A binder for this site had to satisfy two kinds of chemistry at once. The target, a lasso peptide biosynthesis PqqD family chaperone from Gammaproteobacteria, offered an exposed β-strand edge, whose backbone called for hydrogen-bond partners, and flanking nonpolar surfaces, bordered by acidic residues, that called for close-fitting side chains. All structures and binding effects described here were inferred by computation, and none was observed experimentally.

Target sequence: MSELTLDCKLRRKPDQIFTDMDGDTVMMVPETGNYFGISGTGSRIWELLEAPQSITDIVEQICNEYEVTEQQCQQDTLSFCQSLVDNQLVDIQS

Starting 86-residue minibinder: QLLDLFPIIPDPKEARRLIEEILKEKSDKPDEEDRQFVAMLVNFVFYHKEKAKEAGYDPEYLEKVKRYKKKMYEKIDEYFEKKRNQ

In silico complex, binder last:
Amino acid sequence: MSELTLDCKLRRKPDQIFTDMDGDTVMMVPETGNYFGISGTGSRIWELLEAPQSITDIVEQICNEYEVTEQQCQQDTLSFCQSLVDNQLVDIQS
Amino acid sequence: QLLDLFPIIPDPKEARRLIEEILKEKSDKPDEEDRQFVAMLVNFVFYHKEKAKEAGYDPEYLEKVKRYKKKMYEKIDEYFEKKRNQ
């Protein structure tokens, strides 16, 4: 599997270690020993992914909360979520 | 753009020393979860210290590092307090 679509549902993998750091998120993936930071709006997306979310739903939520165009939001959210999947931070739900 | 996921390269020697100092101070027998949590926060702070250095020690970056360091200790205290009460 390679590229996400707007209809894909995602959810955070269980057992990630993470916390808030002054509006950003810092996390550690126990399986790989890798550390990551998430800044800005990405922290909100990480929060939303506690439950299964389609990318369409994420985009709607972010557009409602931030001053961004829908097209820019769609593009950035897809790219960001792809990064989360590629780094084993989220799963694609069936 | 709006979103950024960035990798944090772990463990300069100073980060490892601080991690061990904190664990020794906060716990008699730290477990792997304790170590992972503390290491995560310390490495995050050190990542931003390196960014400040790369920016020529710009005061704005230095103030950000100070805020992150303060937040780190707050989160560590909260973590161990919850652990003791569990």

In the starting model, the binder's N-terminal strand and the loop after it paired with target Tyr35, Gly37 and Ser39. The binder's second and third helices covered the neighboring sheet around target Met21 and Val26. Each variant was made from the best design so far, the incumbent, and compared with it.

## Variant 1: L3M

L3M was computed to be favorable and became the incumbent. Binder Leu3 had rested against target Thr41, Ile45, Asp76 and Phe80, between two helices. Methionine kept these contacts and also reached Thr77, while binder Leu2 gained contact with target Asp76 and backbone hydrogen bonds to Thr41 and Asp76. The longer, unbranched side chain probably fitted the groove better and helped seat the N-terminus.

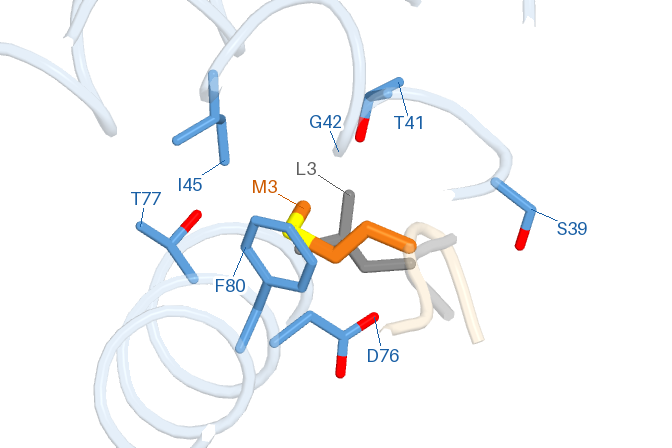
L3M near target Thr41, Ile45, Asp76, Thr77 and Phe80, with the old side chain in gray, the new one in orange and target residues in blue. Dashes in these pictures mark polar contacts in a single prediction; the text follows the consensus of the predictions, so the two can differ.

## Variant 2: D4E, F6Y, E50K

Together, D4E, F6Y and E50K were computed to be favorable, and all three were carried forward. Binder Glu4 kept the backbone hydrogen bond to target Ser39. Tyr6, like the phenylalanine before it, paired with target Gly37 and lay against Gly37 and Ile38. Position 50, in the second helix, had no lasting target contact in either form. The contacts did not explain the gain or single out a substitution.

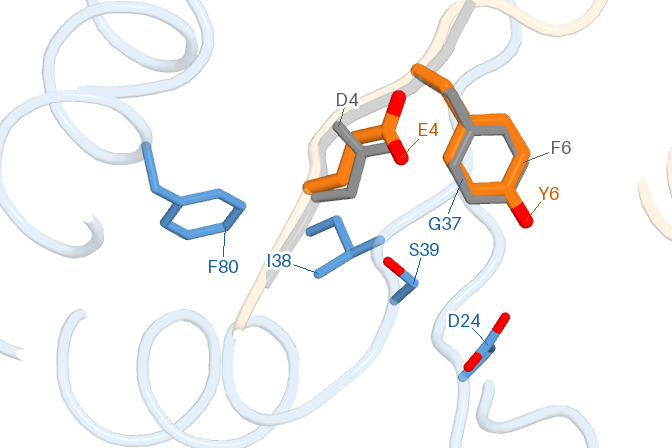
D4E and F6Y near target Asp24, Gly37, Ile38 and Ser39.

## Variant 3: Y68E

The computed effect of Y68E was strongly unfavorable, and it was discarded. From the binder's third helix, Tyr68 had touched target Met21 and Asp22 and hydrogen-bonded to Asp24. Glutamate made no persistent contact. Binder Phe37 also lost target Thr19, although Tyr6 picked up a hydrogen bond to Asp24. Removing the ring and bringing a negative charge toward an acidic turn plausibly both contributed.

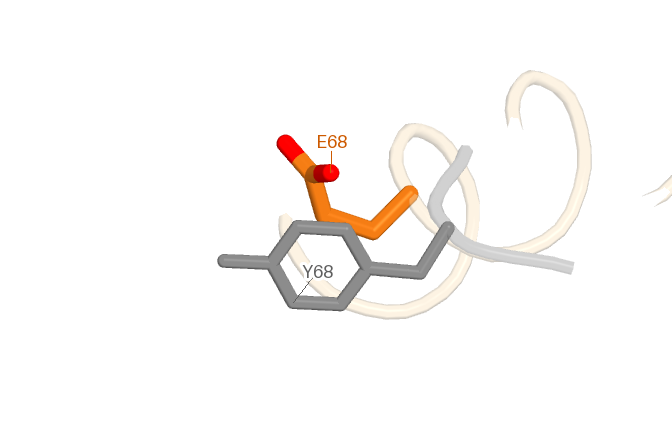
Y68E, with the old binder superimposed on the new pose and no target residue close enough to be drawn.

## Variant 4: L2P, S27T, A39S

The combination of L2P, S27T and A39S was computed to be neutral, leaving the incumbent in place. Binder Leu2 had hydrogen-bonded through its backbone to target Thr41 and Asp76 and lain against Val68, Gln72 and Asp76. Proline exchanged all this for a backbone hydrogen bond to target Ser39. Binder position 27 stayed off the interface, and position 39 still only grazed target Tyr35. Binder Met3, Pro7 and Lys75 lost contacts with target Thr77, Phe36 and Thr19, respectively, at no evident net cost.

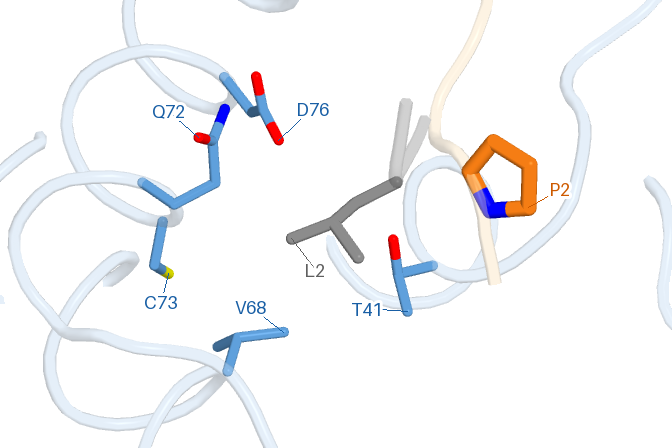
L2P near target Thr41, Val68, Gln72 and Asp76.

## Variant 5: L2P

Alone, L2P was also computed to be neutral and was not kept. Binder Pro2 again gave up the leucine's contacts for a hydrogen bond to target Ser39, and Met3 lost target Thr77. Neither the Leu2 interactions nor the Thr77 contact therefore seemed essential, which left the source of the L3M gain less certain.

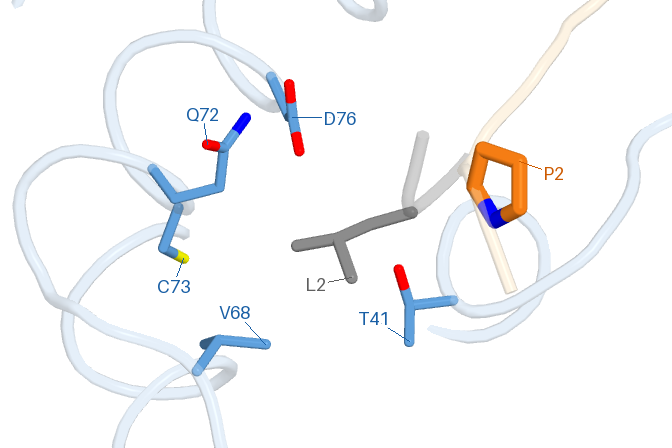
The single substitution L2P beside target Thr41, Val68, Gln72 and Asp76.

## Variant 6: F44L

F44L was computed to be unfavorable and was dropped. In the binder's second helix, leucine touched target Met21 and Val26 just as phenylalanine had, but binder Tyr6 lost contact with target Ile38. The broader aromatic ring probably covered this nonpolar patch more fully, even though both side chains reached the same partners.

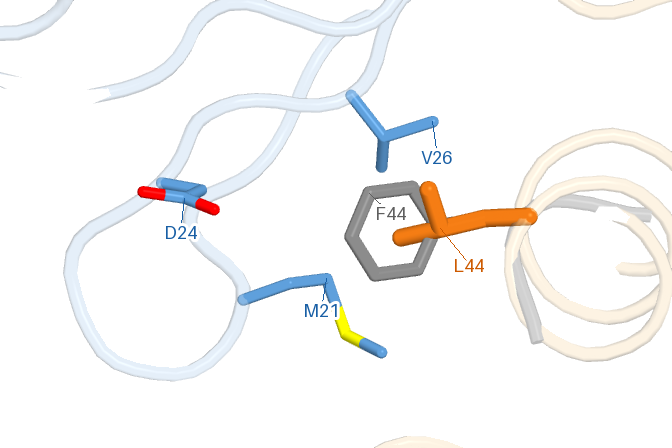
F44L near target Met21, Asp24 and Val26.

## Variant 7: E4Y, L5P, Y6F

Combining E4Y, L5P and Y6F had a strongly unfavorable computed effect, so the incumbent stood. Binder Leu5 had occupied a pocket formed by target Phe36, Ile38, Phe80, Ser83, Leu84, Asn87 and Leu89, whereas proline touched only Phe36. The strand slipped by two residues: binder Leu2 now paired with target Ser39, Tyr4 with Gly37 and Phe6 with Tyr35. Proline, which lacks an amide hydrogen and fits poorly within a β-strand, was a likely cause, but it was not isolated.

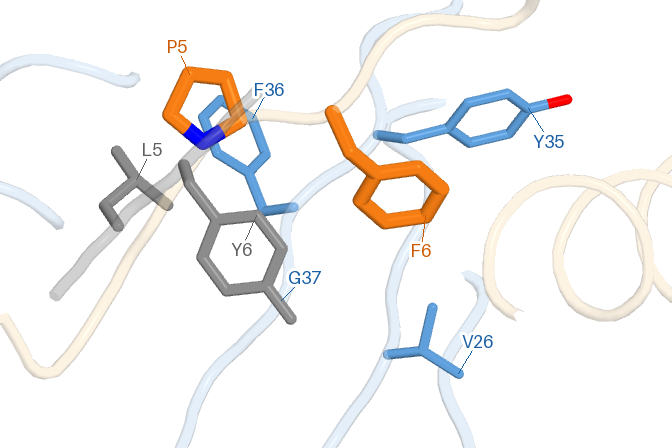
L5P and Y6F near target Val26, Tyr35, Phe36 and Gly37, with the old binder superimposed on the new pose.

## Variant 8: A39S

A39S made no appreciable computed difference and was not adopted. Alanine and serine at this position in the binder's second helix both merely brushed target Tyr35, so the added hydroxyl apparently had little to gain or disturb.

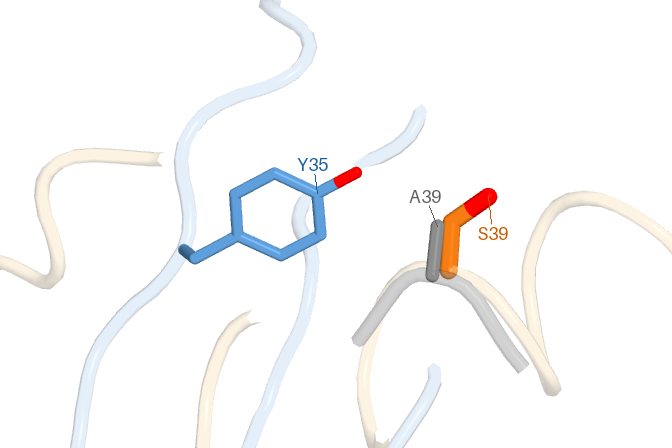
A39S beside target Tyr35.

## Variant 9: P10V

The incumbent remained after P10V, which was computed to be neutral. Pro10, in the loop following the binder's strand, had leaned on target Tyr35. Valine did not hold that contact, but binder Asn43 now met the same ring, perhaps in compensation.

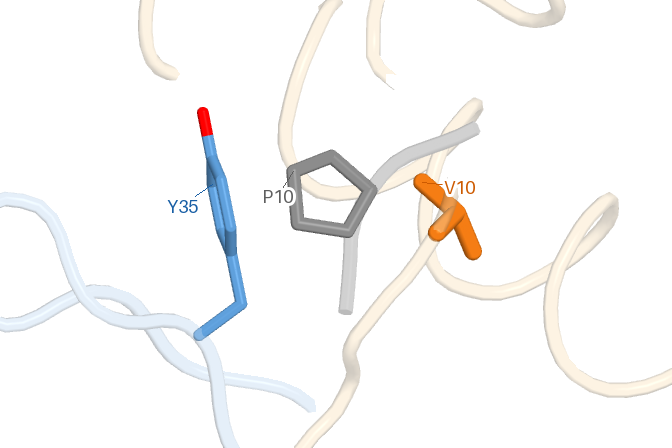
P10V beside target Tyr35.

## Variant 10: L2P, A39S, E63K

L2P, A39S and E63K were jointly computed to be neutral, and none was retained. Binder Pro2 only skimmed target Ser39, Gly40 and Thr41, and Met3 again lost Thr77. Binder Ser39 remained marginal, while position 63 in the third helix stayed clear of the target with either charge. Binder Arg67 gained some packing against target Asp22, without net benefit.

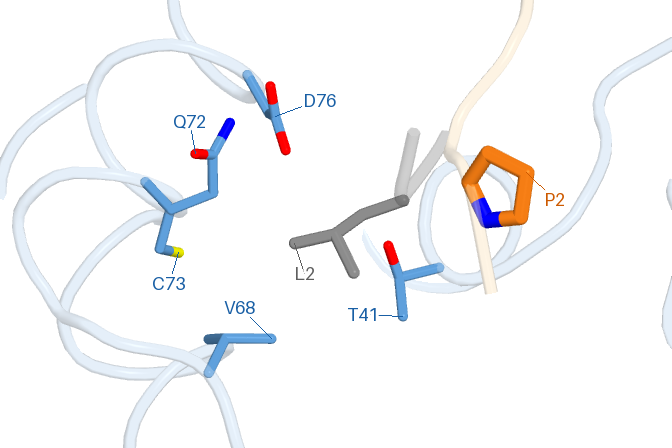
L2P, from the triple variant, near target Thr41, Val68, Gln72 and Asp76.

## Variant 11: Y6F

The reversion Y6F was computed to be neutral, and tyrosine stayed. Binder Phe6 preserved both the backbone pairing with target Gly37 and the contacts with Gly37 and Ile38. The hydroxyl thus appeared dispensable, and F6Y by itself was unlikely to account for variant 2.

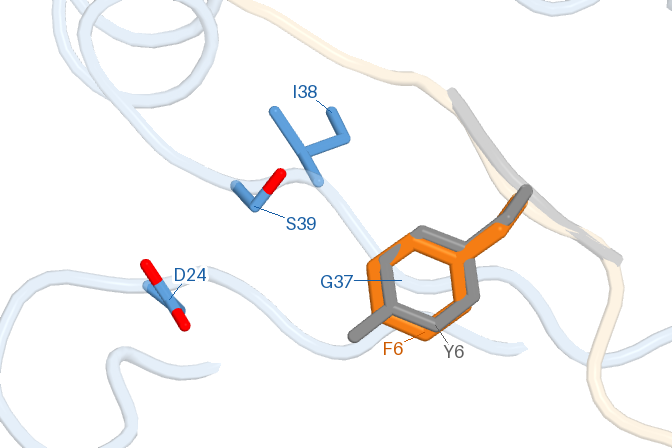
Y6F near target Asp24, Gly37, Ile38 and Ser39.

## Variant 12: M3L, I8Q, K75R

A variant bearing M3L, I8Q and K75R was computed to be strongly unfavorable and was set aside. Binder Ile8 had paired with target Tyr35 and nestled against Tyr35 and Phe36, but glutamine made only glancing contact with Asn34 and Tyr35. Binder Leu3 shifted to target Phe36, Ile38, Phe80 and Ser83, the pocket Leu5 used in the incumbent, and Leu2 lost Val68 and Gln72. In the third helix, Arg75 kept the hydrogen bond to target Thr19 and added a salt bridge to Asp20, which did not rescue the variant.

Because Leu3 had sat in its usual groove in the starting design, the polar residue at position 8 was a plausible cause of the displacement, though its separate effect was unknown.

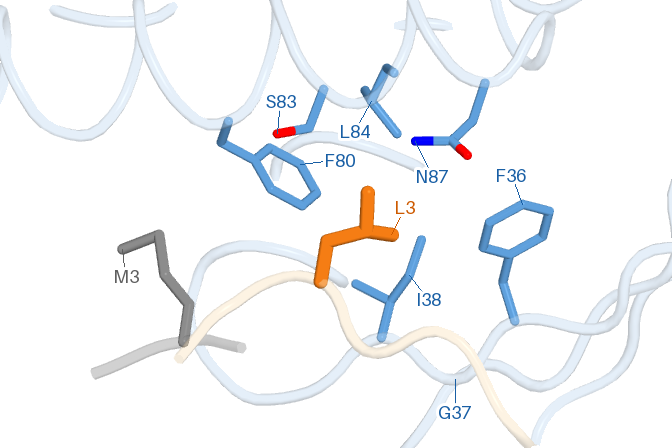
M3L near target Phe36, Ile38, Phe80 and Ser83, with the old binder superimposed on the new pose.

## Variant 13: Y6N, I8V, K71R

For Y6N, I8V and K71R together, the computed result was strongly unfavorable, and the incumbent was retained. Binder Asn6 kept the backbone hydrogen bond to target Gly37 but lost the ring's contacts with Gly37 and Ile38. Val8 preserved the isoleucine's interactions, and Arg71 stayed against target Met21 while adding a salt bridge to Asp20. Glycine has no side chain and leaves room for a ring to lie across it, so losing that cover was a reasonable explanation. The smaller valine or the arginine could also have contributed.

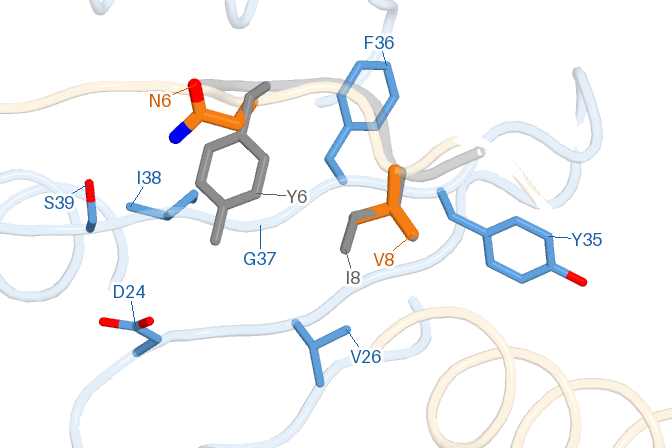
Y6N and I8V near target Tyr35, Phe36, Gly37 and Ile38.

## Variant 14: M40A

M40A was computed to be unfavorable and was not carried forward. From the binder's second helix, Met40 had spread across target Ile17, Phe18, Val26, Met27, Met28 and Tyr35, whereas alanine reached only Tyr35. Binder Tyr6 and Phe44 gained contacts with target Asp24, and Leu2 lost Gln72. The truncation probably left a gap over the nonpolar sheet.

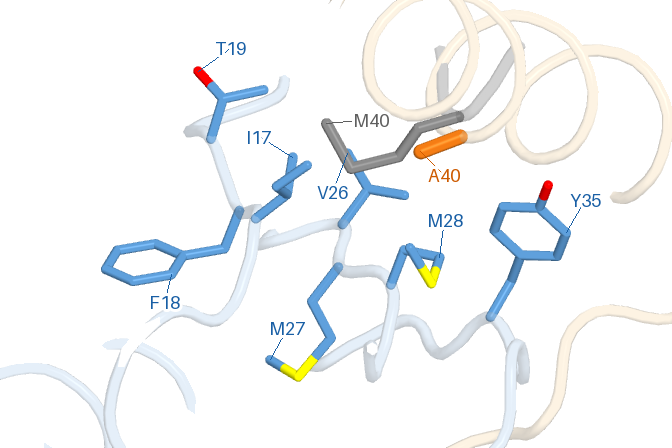
M40A near target Ile17, Phe18, Val26, Met27, Met28 and Tyr35.

## Variant 15: L5P, Y6F, R84K

The set L5P, Y6F and R84K was rejected after being computed to be strongly unfavorable. The binder's pose shifted, Pro5 lost stable contact with the target, and Phe6 abandoned target Gly37 for Phe36. Binder Leu2 lost its hydrogen bonds to target Thr41. Since Y6F alone had been neutral and binder position 84 lay off the interface, proline was the likeliest cause, consistent with variant 7.

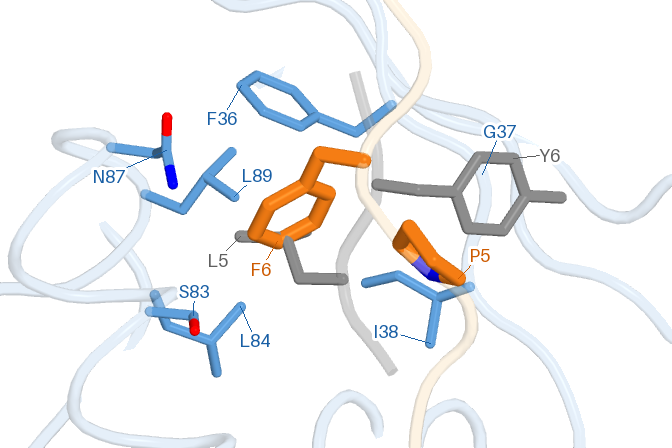
L5P and Y6F near target Phe36, Gly37, Ile38, Leu84 and Leu89.

## Variant 16: E4D

Reverting with E4D was computed to be neutral, so glutamate was kept. Either acid at binder position 4 paired with target Ser39 through the backbone, making side-chain length seem unimportant. Neither strand reversion had undone the gain of variant 2, which might have come from E50K or from the combination but remained unexplained.

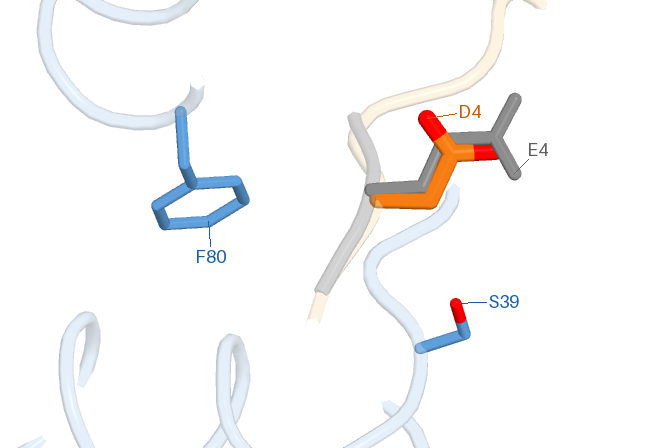
E4D near target Ser39 and Phe80.

## Variant 17: L5F

L5F had a neutral computed effect and did not displace the incumbent. Binder Phe5 kept the leucine's pocket contacts except for target Ile38. Binder Glu4 gained a hydrogen bond to target Ser39, while Tyr6 lost Ile38 and Lys75 lost Thr19. The pocket appeared to accept a larger nonpolar residue without rewarding it.

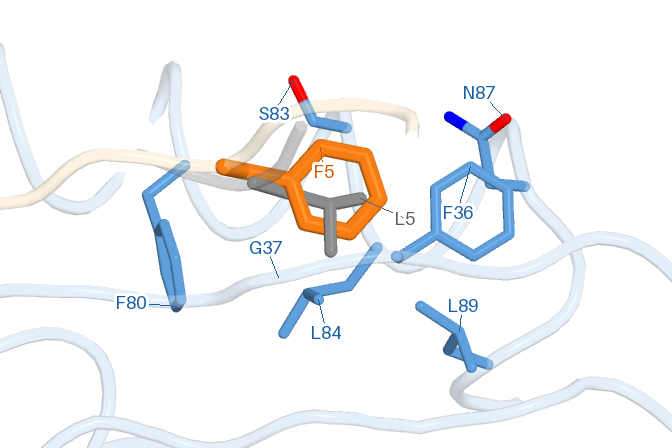
L5F near target Phe36, Phe80, Ser83, Leu84, Asn87 and Leu89.

## The final design

The best design was variant 2, carrying L3M, D4E, F6Y and E50K. It was computed to be far more favorable than the start, and its interface was predicted with confidence.

Final sequence: QLMELYPIIPDPKEARRLIEEILKEKSDKPDEEDRQFVAMLVNFVFYHKKKAKEAGYDPEYLEKVKRYKKKMYEKIDEYFEKKRNQ

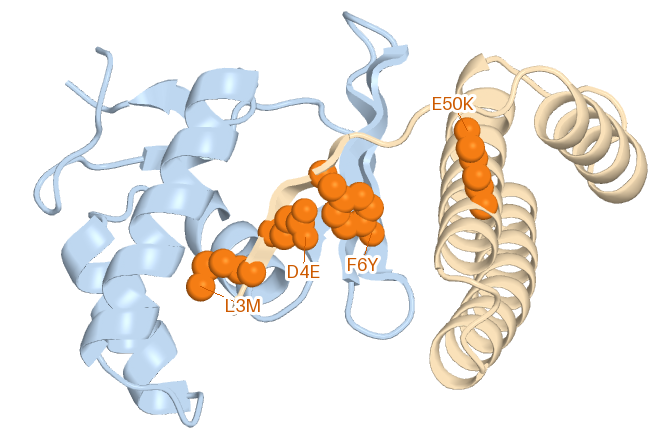
The whole final complex, with the target in pale blue, the binder in pale orange and the side chains that differ from the start as orange spheres.

## What the target wanted

The predictions favored a binder strand held in register with target Tyr35, Gly37 and Ser39 and anchored by nonpolar side chains. Methionine was preferred to leucine at binder position 3, and either leucine or phenylalanine suited the pocket at position 5. Tyrosine and phenylalanine served equally at position 6. Keeping isoleucine at position 8 looked prudent, although the evidence came only from combined substitutions.

On the binder's helices, the predictions favored long, nonpolar Met40 over the target's sheet, aromatic Phe44 against target Met21 and Val26, and Tyr68, with its ring and hydroxyl, at the acidic turn. Binder positions 2, 4, 10 and 39 tolerated the individual changes tried.

The computed results argued against smaller side chains at binder positions 40 and 44, glutamate at 68 and proline at 5, and more tentatively against small or flexible polar residues at 6 and 8. A new salt bridge to target Asp20 did not make up for the losses in either variant that formed one.